# Design review: a nanobody against a RelE/ParE family toxin

The starting design was a 118-residue nanobody (VHH), modelled against a largely helical surface of a type II toxin-antitoxin system RelE/ParE family toxin. All structures and binding effects here were computed, not measured, and may be mistaken.

Target sequence, possibly one domain of the protein: MSQIRYNNTTNWKIIYFSESVQQEILVMPAGFLARYLRYSDRMEVFGPDLGMPHTRAMGEGLFELRLKATEGIARVFYCTVDGKKIVVLHQFIKKTGKTPSREFETARRRMREVKKNANTQRT

Starting binder: QVQLQESGGGLVQPGGSLRLSCIASGRVSSIDLQGWFRQVPGKERTFVSGILLGTGTKYYVNSVKGRFTISRDRAKNTVYLQMNSLKPEDTAVYYCAAFDDDGDFDYWGQGTQVTVSS

Folding the sequences together gives this model.
């Protein structure tokens, strides 16, 4: 049975682009996973923008969660849609100092798909 | 300080069930996330299931979804992992883990062996 949340304001809800995206996050090394789960819990209360150094707004509703642990550096991309929903789009473990353009493009493509679906449901 | 004590491991045949328990003691009010990891010799610990203590949100790796259920008895400071339909691939040392809400500390139990063998 799910526990009822207490909140004086409406909570944000975290959902995933796909089950595959959620599972890829859950198999990250423990240090990344623990930080992800904690920050996602804070985002449910405080919203998508926790501020630097933890999150970075990328424009057009795209956000980057920054995970630093002894295992290295990982990034999680997410966006917002109407109704206080945060959609987790993509993750990767950083092997260089630069985010490869393909990781960005994957996140942006999925964001467009998610926002197109949300607009269709409004009509 | 937080101390974790696992119990409930053992030997079971394929298709069987076990229930793992993790009792937390010490300064438990600062813990906001608990979970279970497992380790096969020669490999790193991997996530199995977790629960956010504030919201009750539960997480499972795909290989255990539908077979394992995590739960919590808040009054007893105990987190459970009900493991059903066990497979030989579930054989591992299972570790309870807890994470402080400050984000800087993690706590681990000493582990409990689960062996699934015909």
């Amino acid at each position: 049975m799910s526990q009822i949340r207490y909140n004086n304001t409406t909570n944000w809800k975290i959902i995933y682009f796909s089950e595959s995206v959620q599972q890829e996050i859950l198999v990250m090394p423990a240090g990344f996973l623990a930080r992800y789960l904690r920050y996602s819990d804070r985002m449910e209360v405080f919203g998508p923008d926790l501020g630097m150094p933890h999150t970075r707004a990328m424009g057009e509703g795209l956000f980057e969660l920054r995970l630093k642990a002894t295992e290295g550096i990982a990034r999680v991309f997410y966006c917002t849609v109407d109704g206080k929903k945060i959609v987790v789009l993509h993750q990767f473990i950083k092997k260089t100092g630069k985010t490869p353009s393909r990781e960005f493009e994957t996140a942006r493509r999925r964001m467009r798909e998610v926002k197109k679906n949300a607009n269709t449901q409004r009509t | 300080q937080v101390q974790l004590q696992e119990s409930g491991g053992g030997l079971v045949q394929p298709g069987g069930s076990l229930r793992l328990s993790c009792i937390a003691s010490g300064r438990v009010s600062s813990i906001d996330l608990q979970g279970w990891f497992r380790q096969v010799p020669g490999k790193e610990r991997t996530f199995v299931s977790g629960i956010l203590l504030g919201t009750g949100t539960k997480y499972y790796v795909n290989s255990v979804k539908g077979r394992f259920t995590i739960s919590r008895d808040r009054a007893k400071n105990t987190v459970y992992l009900q493991m059903n339909s066990l497979k030989p691939e579930d054989t591992a040392v299972y570790y309870c883990a807890a994470f402080d809400d400050d984000g800087d500390f993690d706590y681990w139990g000493q582990g409990t062996q689960v062996t699934v063998s015909s």

Numbering is sequential along each chain, not an antibody scheme. Residues belong to the binder unless marked as the target's.

In CDR1, D32 formed a salt bridge with target R38, and L33 lay against target A34 and L37. In CDR2, L52 and Y59 met target L37, with L52 also touching target D41. In CDR3, F99 rested on target A34 and D100 made a backbone hydrogen bond to target R38. From the framework, F37 covered target A30, F47 met target L26 and L33, and N62 hydrogen-bonded to target Q23.

## 1. D100->L

Predicted binding after D100->L in CDR3 was about unchanged, so the starting design remained the current lead. The pose shifted, but leucine kept the backbone hydrogen bond to target R38, a contact that does not require an acidic side chain.

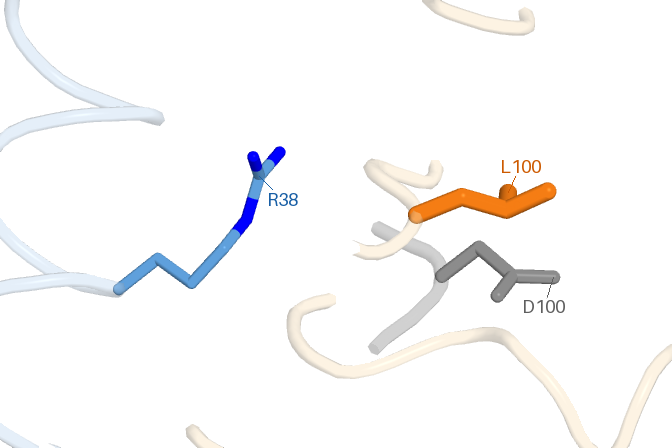
D100->L near target R38, with the old side chain gray, the new one orange and target residues blue. Throughout, dashed lines are the polar contacts of just the one model drawn; only those that persist from model to model count as bonds in the text.

## 2. L33->I and T57->N

The candidate with L33->I in CDR1 and T57->N in CDR2 was predicted to bind more tightly and became the current lead. I33 kept target A34 and exchanged target L37 for R38. T57 had lacked a steady contact, whereas N57 touched and hydrogen-bonded to target D41. An amide is a good donor for a carboxylate, though neither edit was tested alone.

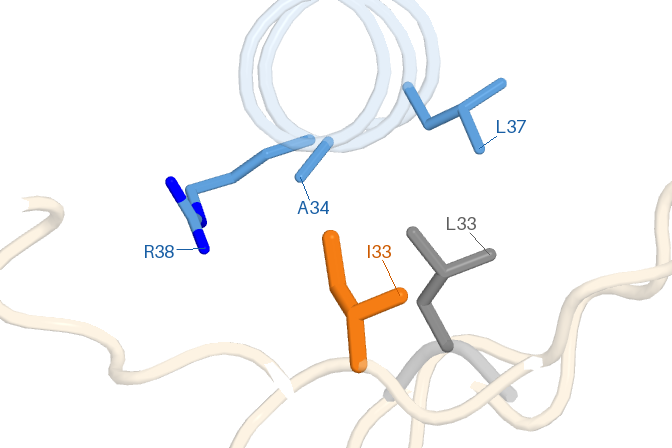
L33->I near target A34, L37 and R38.

## 3. L52->F and D104->E

Together, L52->F in CDR2 and D104->E in CDR3 sharply weakened predicted affinity and were discarded. L52 had rested on target L37 and D41, while D104 only grazed target R35 and T70. The candidate could not be placed reliably, so crowding by the rigid ring is only a guess.

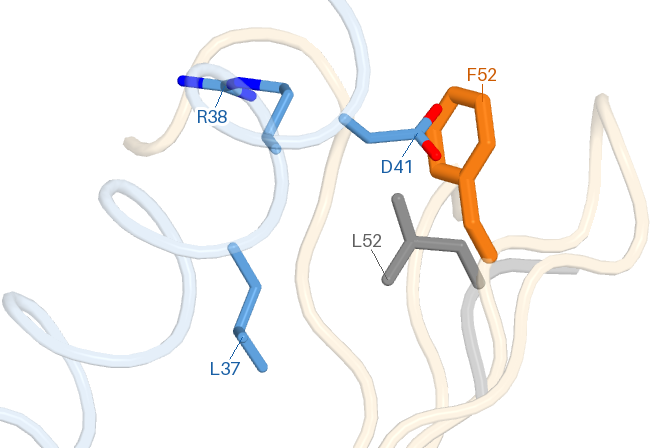
L52->F near target L37, R38 and D41.

## 4. Y59->R and F99->Q

Modelled binding fell after Y59->R in CDR2 and F99->Q in CDR3, and both were dropped. R59 stayed on target L37, replacing a hydrogen bond to target D41 with a salt bridge to target E44. Q99 bonded to the backbone of target A34 but lost phenylalanine's contact with target A30. Despite gains elsewhere, I33 left target A34 and W108 left target A30, so poorer cover of these alanines may have mattered.

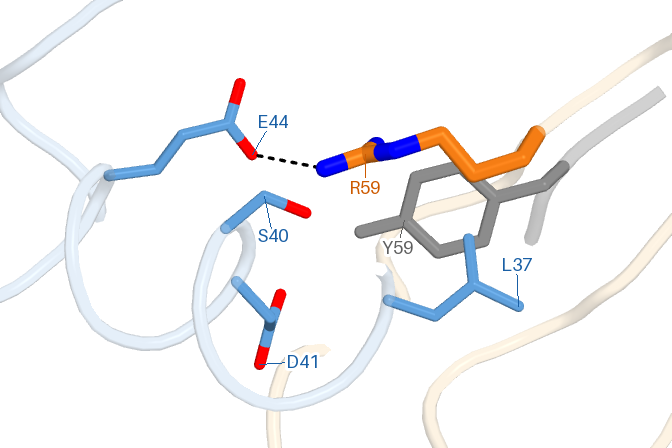
Y59->R near target L37, S40, D41 and E44.

## 5. L52->H

The L52->H candidate was predicted to bind far less tightly than the current lead and was set aside. No dependable pose emerged. This single edit showed that position 52 was sensitive, perhaps because a polar ring substitutes poorly for leucine against target L37.

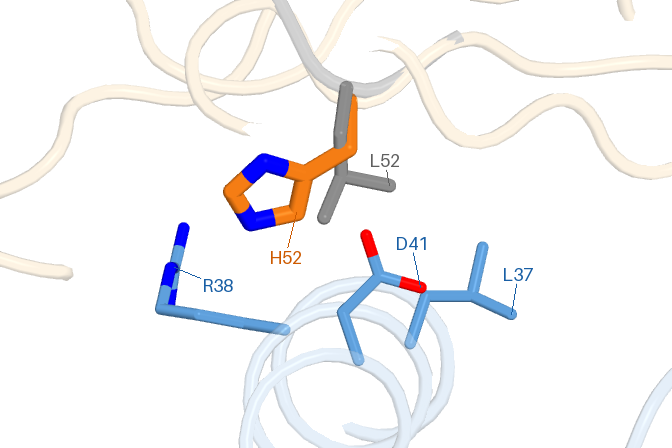
L52->H near target L37, R38 and D41, with the variant laid onto the earlier design's pose.

## 6. L52->H and G103->Q

Pairing L52->H with G103->Q in CDR3 weakened predicted affinity, and neither was kept. H52 touched target D41 but lost target L37. Q103 retained glycine's backbone hydrogen bond to target R35 and added a bond to target Y39. The loss was smaller than with histidine alone, suggesting partial compensation by glutamine.

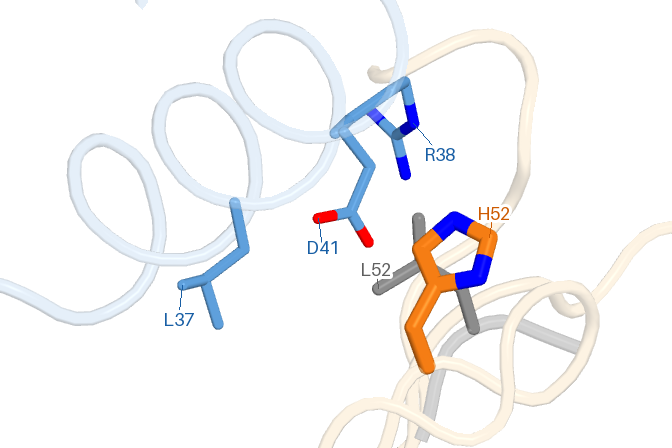
L52->H near target L37, R38 and D41.

## 7. L52->E

Computed binding dropped steeply after L52->E, and leucine stayed. The pose was too uncertain to read contacts from. A carboxylate would plausibly be unwelcome between hydrophobic target L37 and acidic target D41.

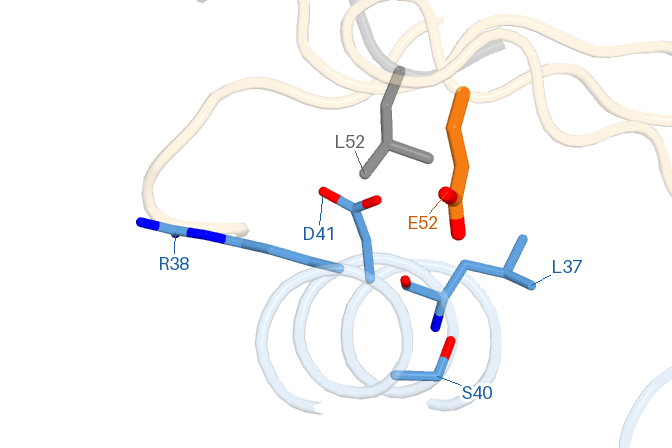
L52->E near target L37, R38, S40 and D41.

## 8. Y59->L and D104->S

With Y59->L and D104->S, the complex was predicted to be weaker, so the current lead stood. L59 still met target L37 but had no hydroxyl to bond with target D41. S104 lost aspartate's marginal contacts, and L52 came off target L37. That indirect loss may have contributed.

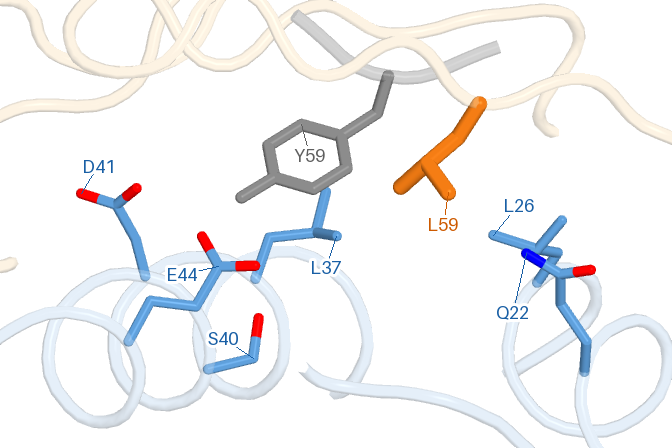
Y59->L near target Q22, L26, L37, S40, D41 and E44.

## 9. Y59->N and D102->E

Y59->N with D102->E in CDR3 left predicted affinity roughly as it was, and neither was adopted. N59 kept target L37 without the bond to target D41, while neither acid at 102 made steady contact. Tyrosine's hydrogen bond therefore seemed dispensable here, and its loss alone would not explain candidate 8.

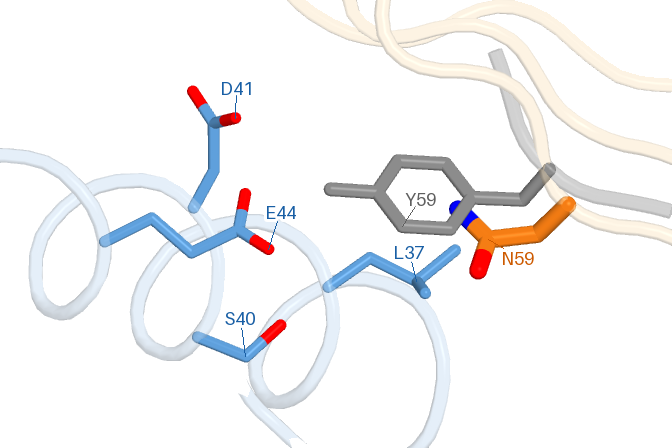
Y59->N near target L37, S40, D41 and E44.

## 10. N57->R

Predicted binding after N57->R was essentially unchanged, and asparagine was retained. Arginine replaced the hydrogen bond to target D41 with salt bridges to target D41 and E44, but T55 lost its own bond to target D41. The gain and loss may have offset each other.

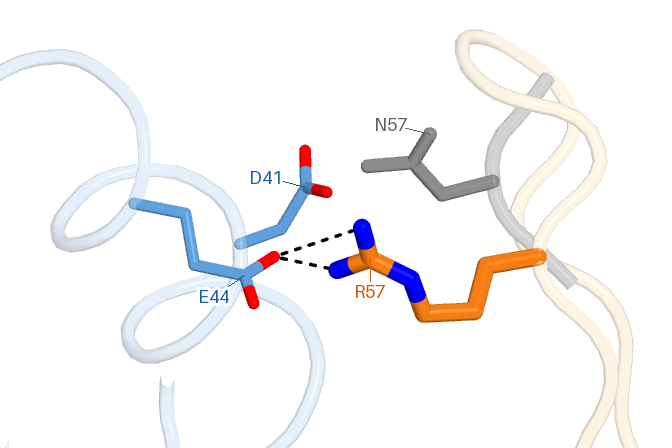
N57->R near target D41 and E44.

## 11. D32->G and N57->Y

The candidate carrying D32->G in CDR1 and N57->Y was modelled as binding less tightly and went no further. G32 gave up the salt bridge to target R38, and Y57 lost the hold on target D41. I33 also left target A34. A new salt bridge from D102 to target R42 apparently could not compensate.

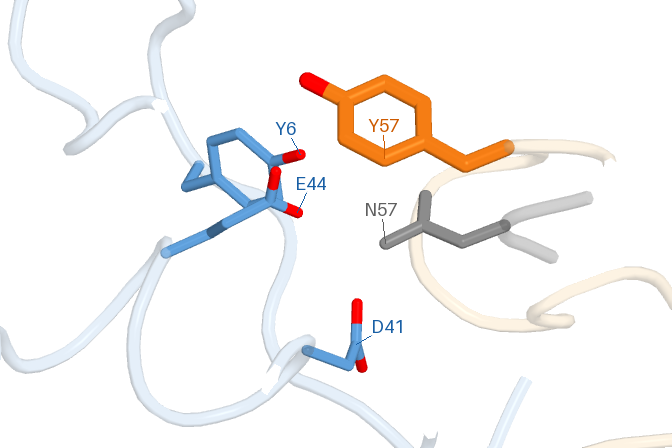
N57->Y near target Y6, D41 and E44.

## 12. G103->V and D104->N

The CDR3 edits G103->V and D104->N left expected affinity about level and were not kept. V103 only brushed target R35, losing the backbone hydrogen bond, and N104 had no steady partner. These contacts seemed to contribute little in this lead.

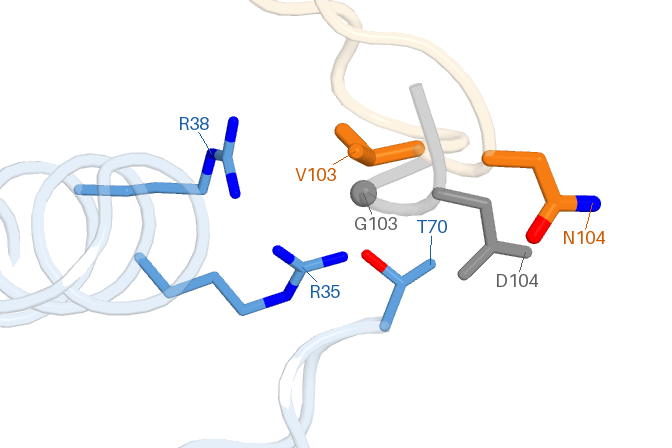
G103->V and D104->N near target R35, R38 and T70.

## 13. T55->Y and Y59->R

Predicted binding was greatly reduced after T55->Y and Y59->R, both in CDR2, and the pair was discarded. Y55 exchanged threonine's hydrogen bond to target D41 for contact with target V45. R59 again kept target L37 and paired with target E44 instead of D41. Although F47 gained target L37, removing both hydroxyl bonds to that aspartate may have been costly.

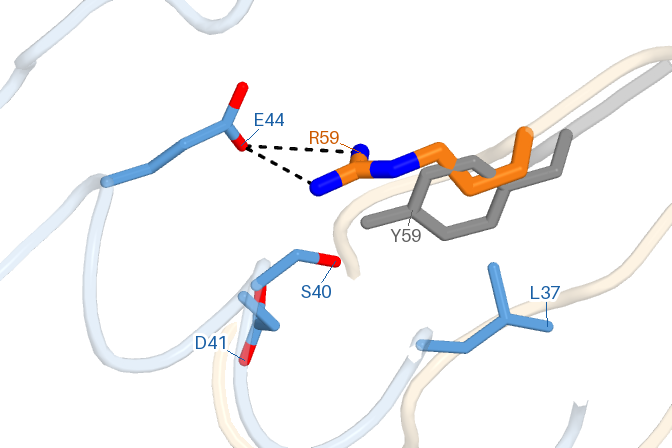
Y59->R near target L37, S40, D41 and E44.

## 14. D106->W

The D106->W candidate, edited in CDR3, was predicted to bind far more tightly and became the current lead. Aspartate had made no steady contact, but tryptophan covered target A30 and A34 and hydrogen-bonded to the backbone of target A30. Small alanines probably left room for a broad ring whose NH could reach a carbonyl. D104 also gained a salt bridge to target R38 and T55 settled against target D41, while I33 left target R38 and W108 left target A30.

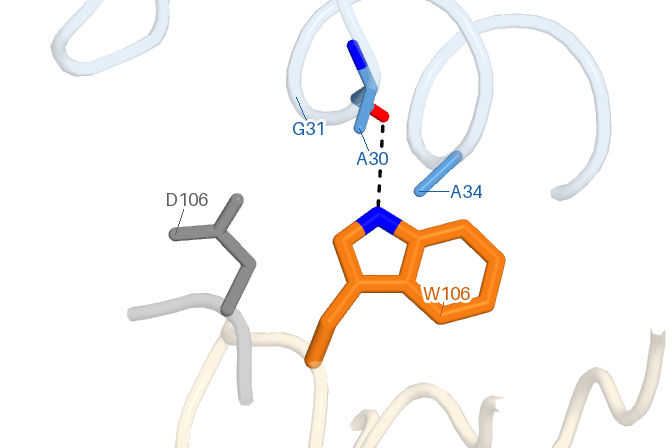
D106->W near target A30, G31 and A34.

## 15. T55->K and Y59->N

T55->K with Y59->N severely weakened predicted affinity, and both were dropped. K55 traded a hydrogen bond to target D41 for salt bridges with target D41 and E44, also touching target V45. N59 kept target L37 but lost tyrosine's contact with target L26. Salt bridges from K65 to target E19 and D101 to target R42 disappeared. Asparagine's earlier tolerance cast suspicion on lysine, though the lead had since changed.

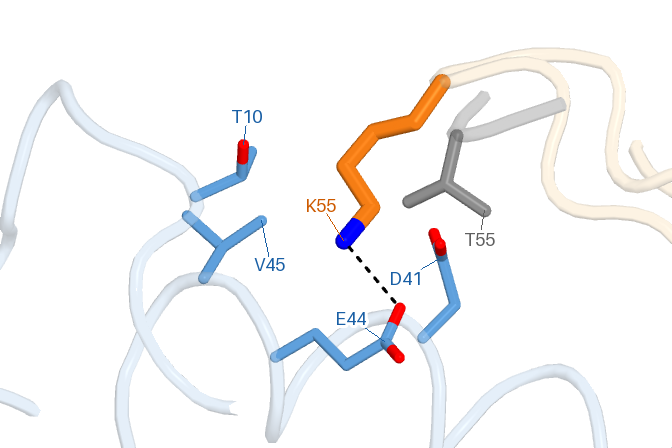
T55->K near target T10, D41, E44 and V45.

## 16. L52->M and T55->S

Modelled binding improved after L52->M and T55->S, and this candidate became the current lead. M52 kept leucine's contacts with target L37 and D41. S55 preserved the hydrogen bond to target D41 without threonine's packing, and D101 lost its salt bridge to target R42. The contacts do not explain the gain, though flexible methionine and smaller serine may have fitted more easily together.

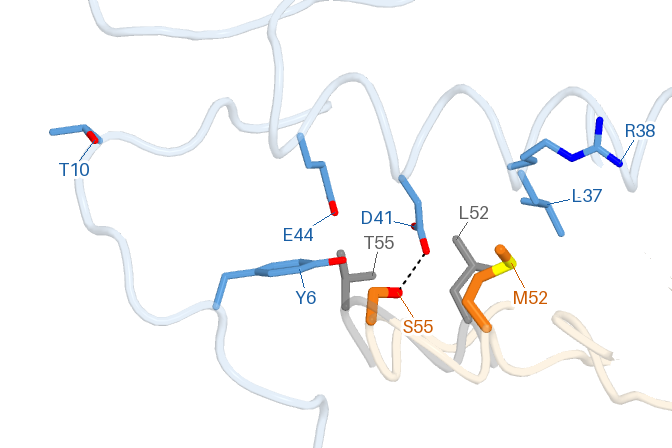
T55->S and L52->M near target Y6, T10, L37, R38, D41 and E44.

## The final design and what the target wants

Candidate 16 was the best overall, carrying L33->I, L52->M, T55->S, T57->N and D106->W. It was predicted to bind far more tightly than the start, with a confidently modelled interface.

Final binder: QVQLQESGGGLVQPGGSLRLSCIASGRVSSIDIQGWFRQVPGKERTFVSGIMLGSGNKYYVNSVKGRFTISRDRAKNTVYLQMNSLKPEDTAVYYCAAFDDDGDFWYWGQGTQVTVSS

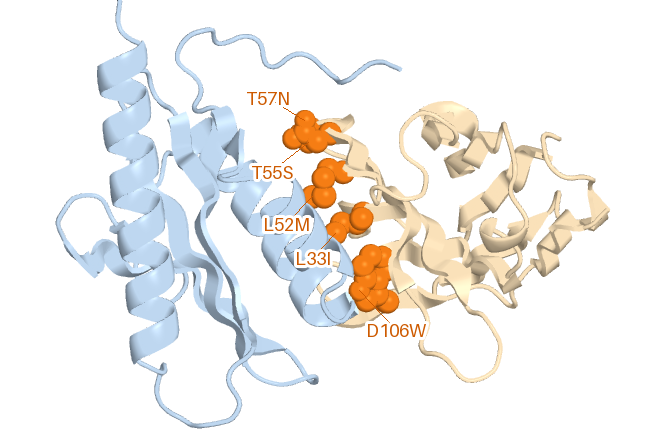
The whole final complex, with the target pale blue, the binder pale orange and side chains that differ from the start as orange spheres.

The predictions favored aromatic cover over target A30 and A34. W106 gave the clearest single-edit gain and worked alongside F37, F99 and W108. The neighboring hydrophobic surface, target L26, L33 and L37, was served by I33, F47, M52 and Y59. Position 52 did best with a nonpolar, non-aromatic side chain.

At target D41, the models favored compact hydrogen-bond donors, namely S55 and N57, the latter also reaching target E44. Acidic D101 and D104 paired with target R38, and D104 also with target R35. The framework secured another edge, with Y60's backbone and N62 bonding to target Q23, and N62 and K65 engaging target E19.

The predictions argued against rings or an acid at 52 and, less certainly because those edits came in pairs, against large residues at 55, tyrosine at 57 and arginine at 59. No candidate that added a positive charge facing target D41 or E44 improved predicted binding, even when salt bridges formed.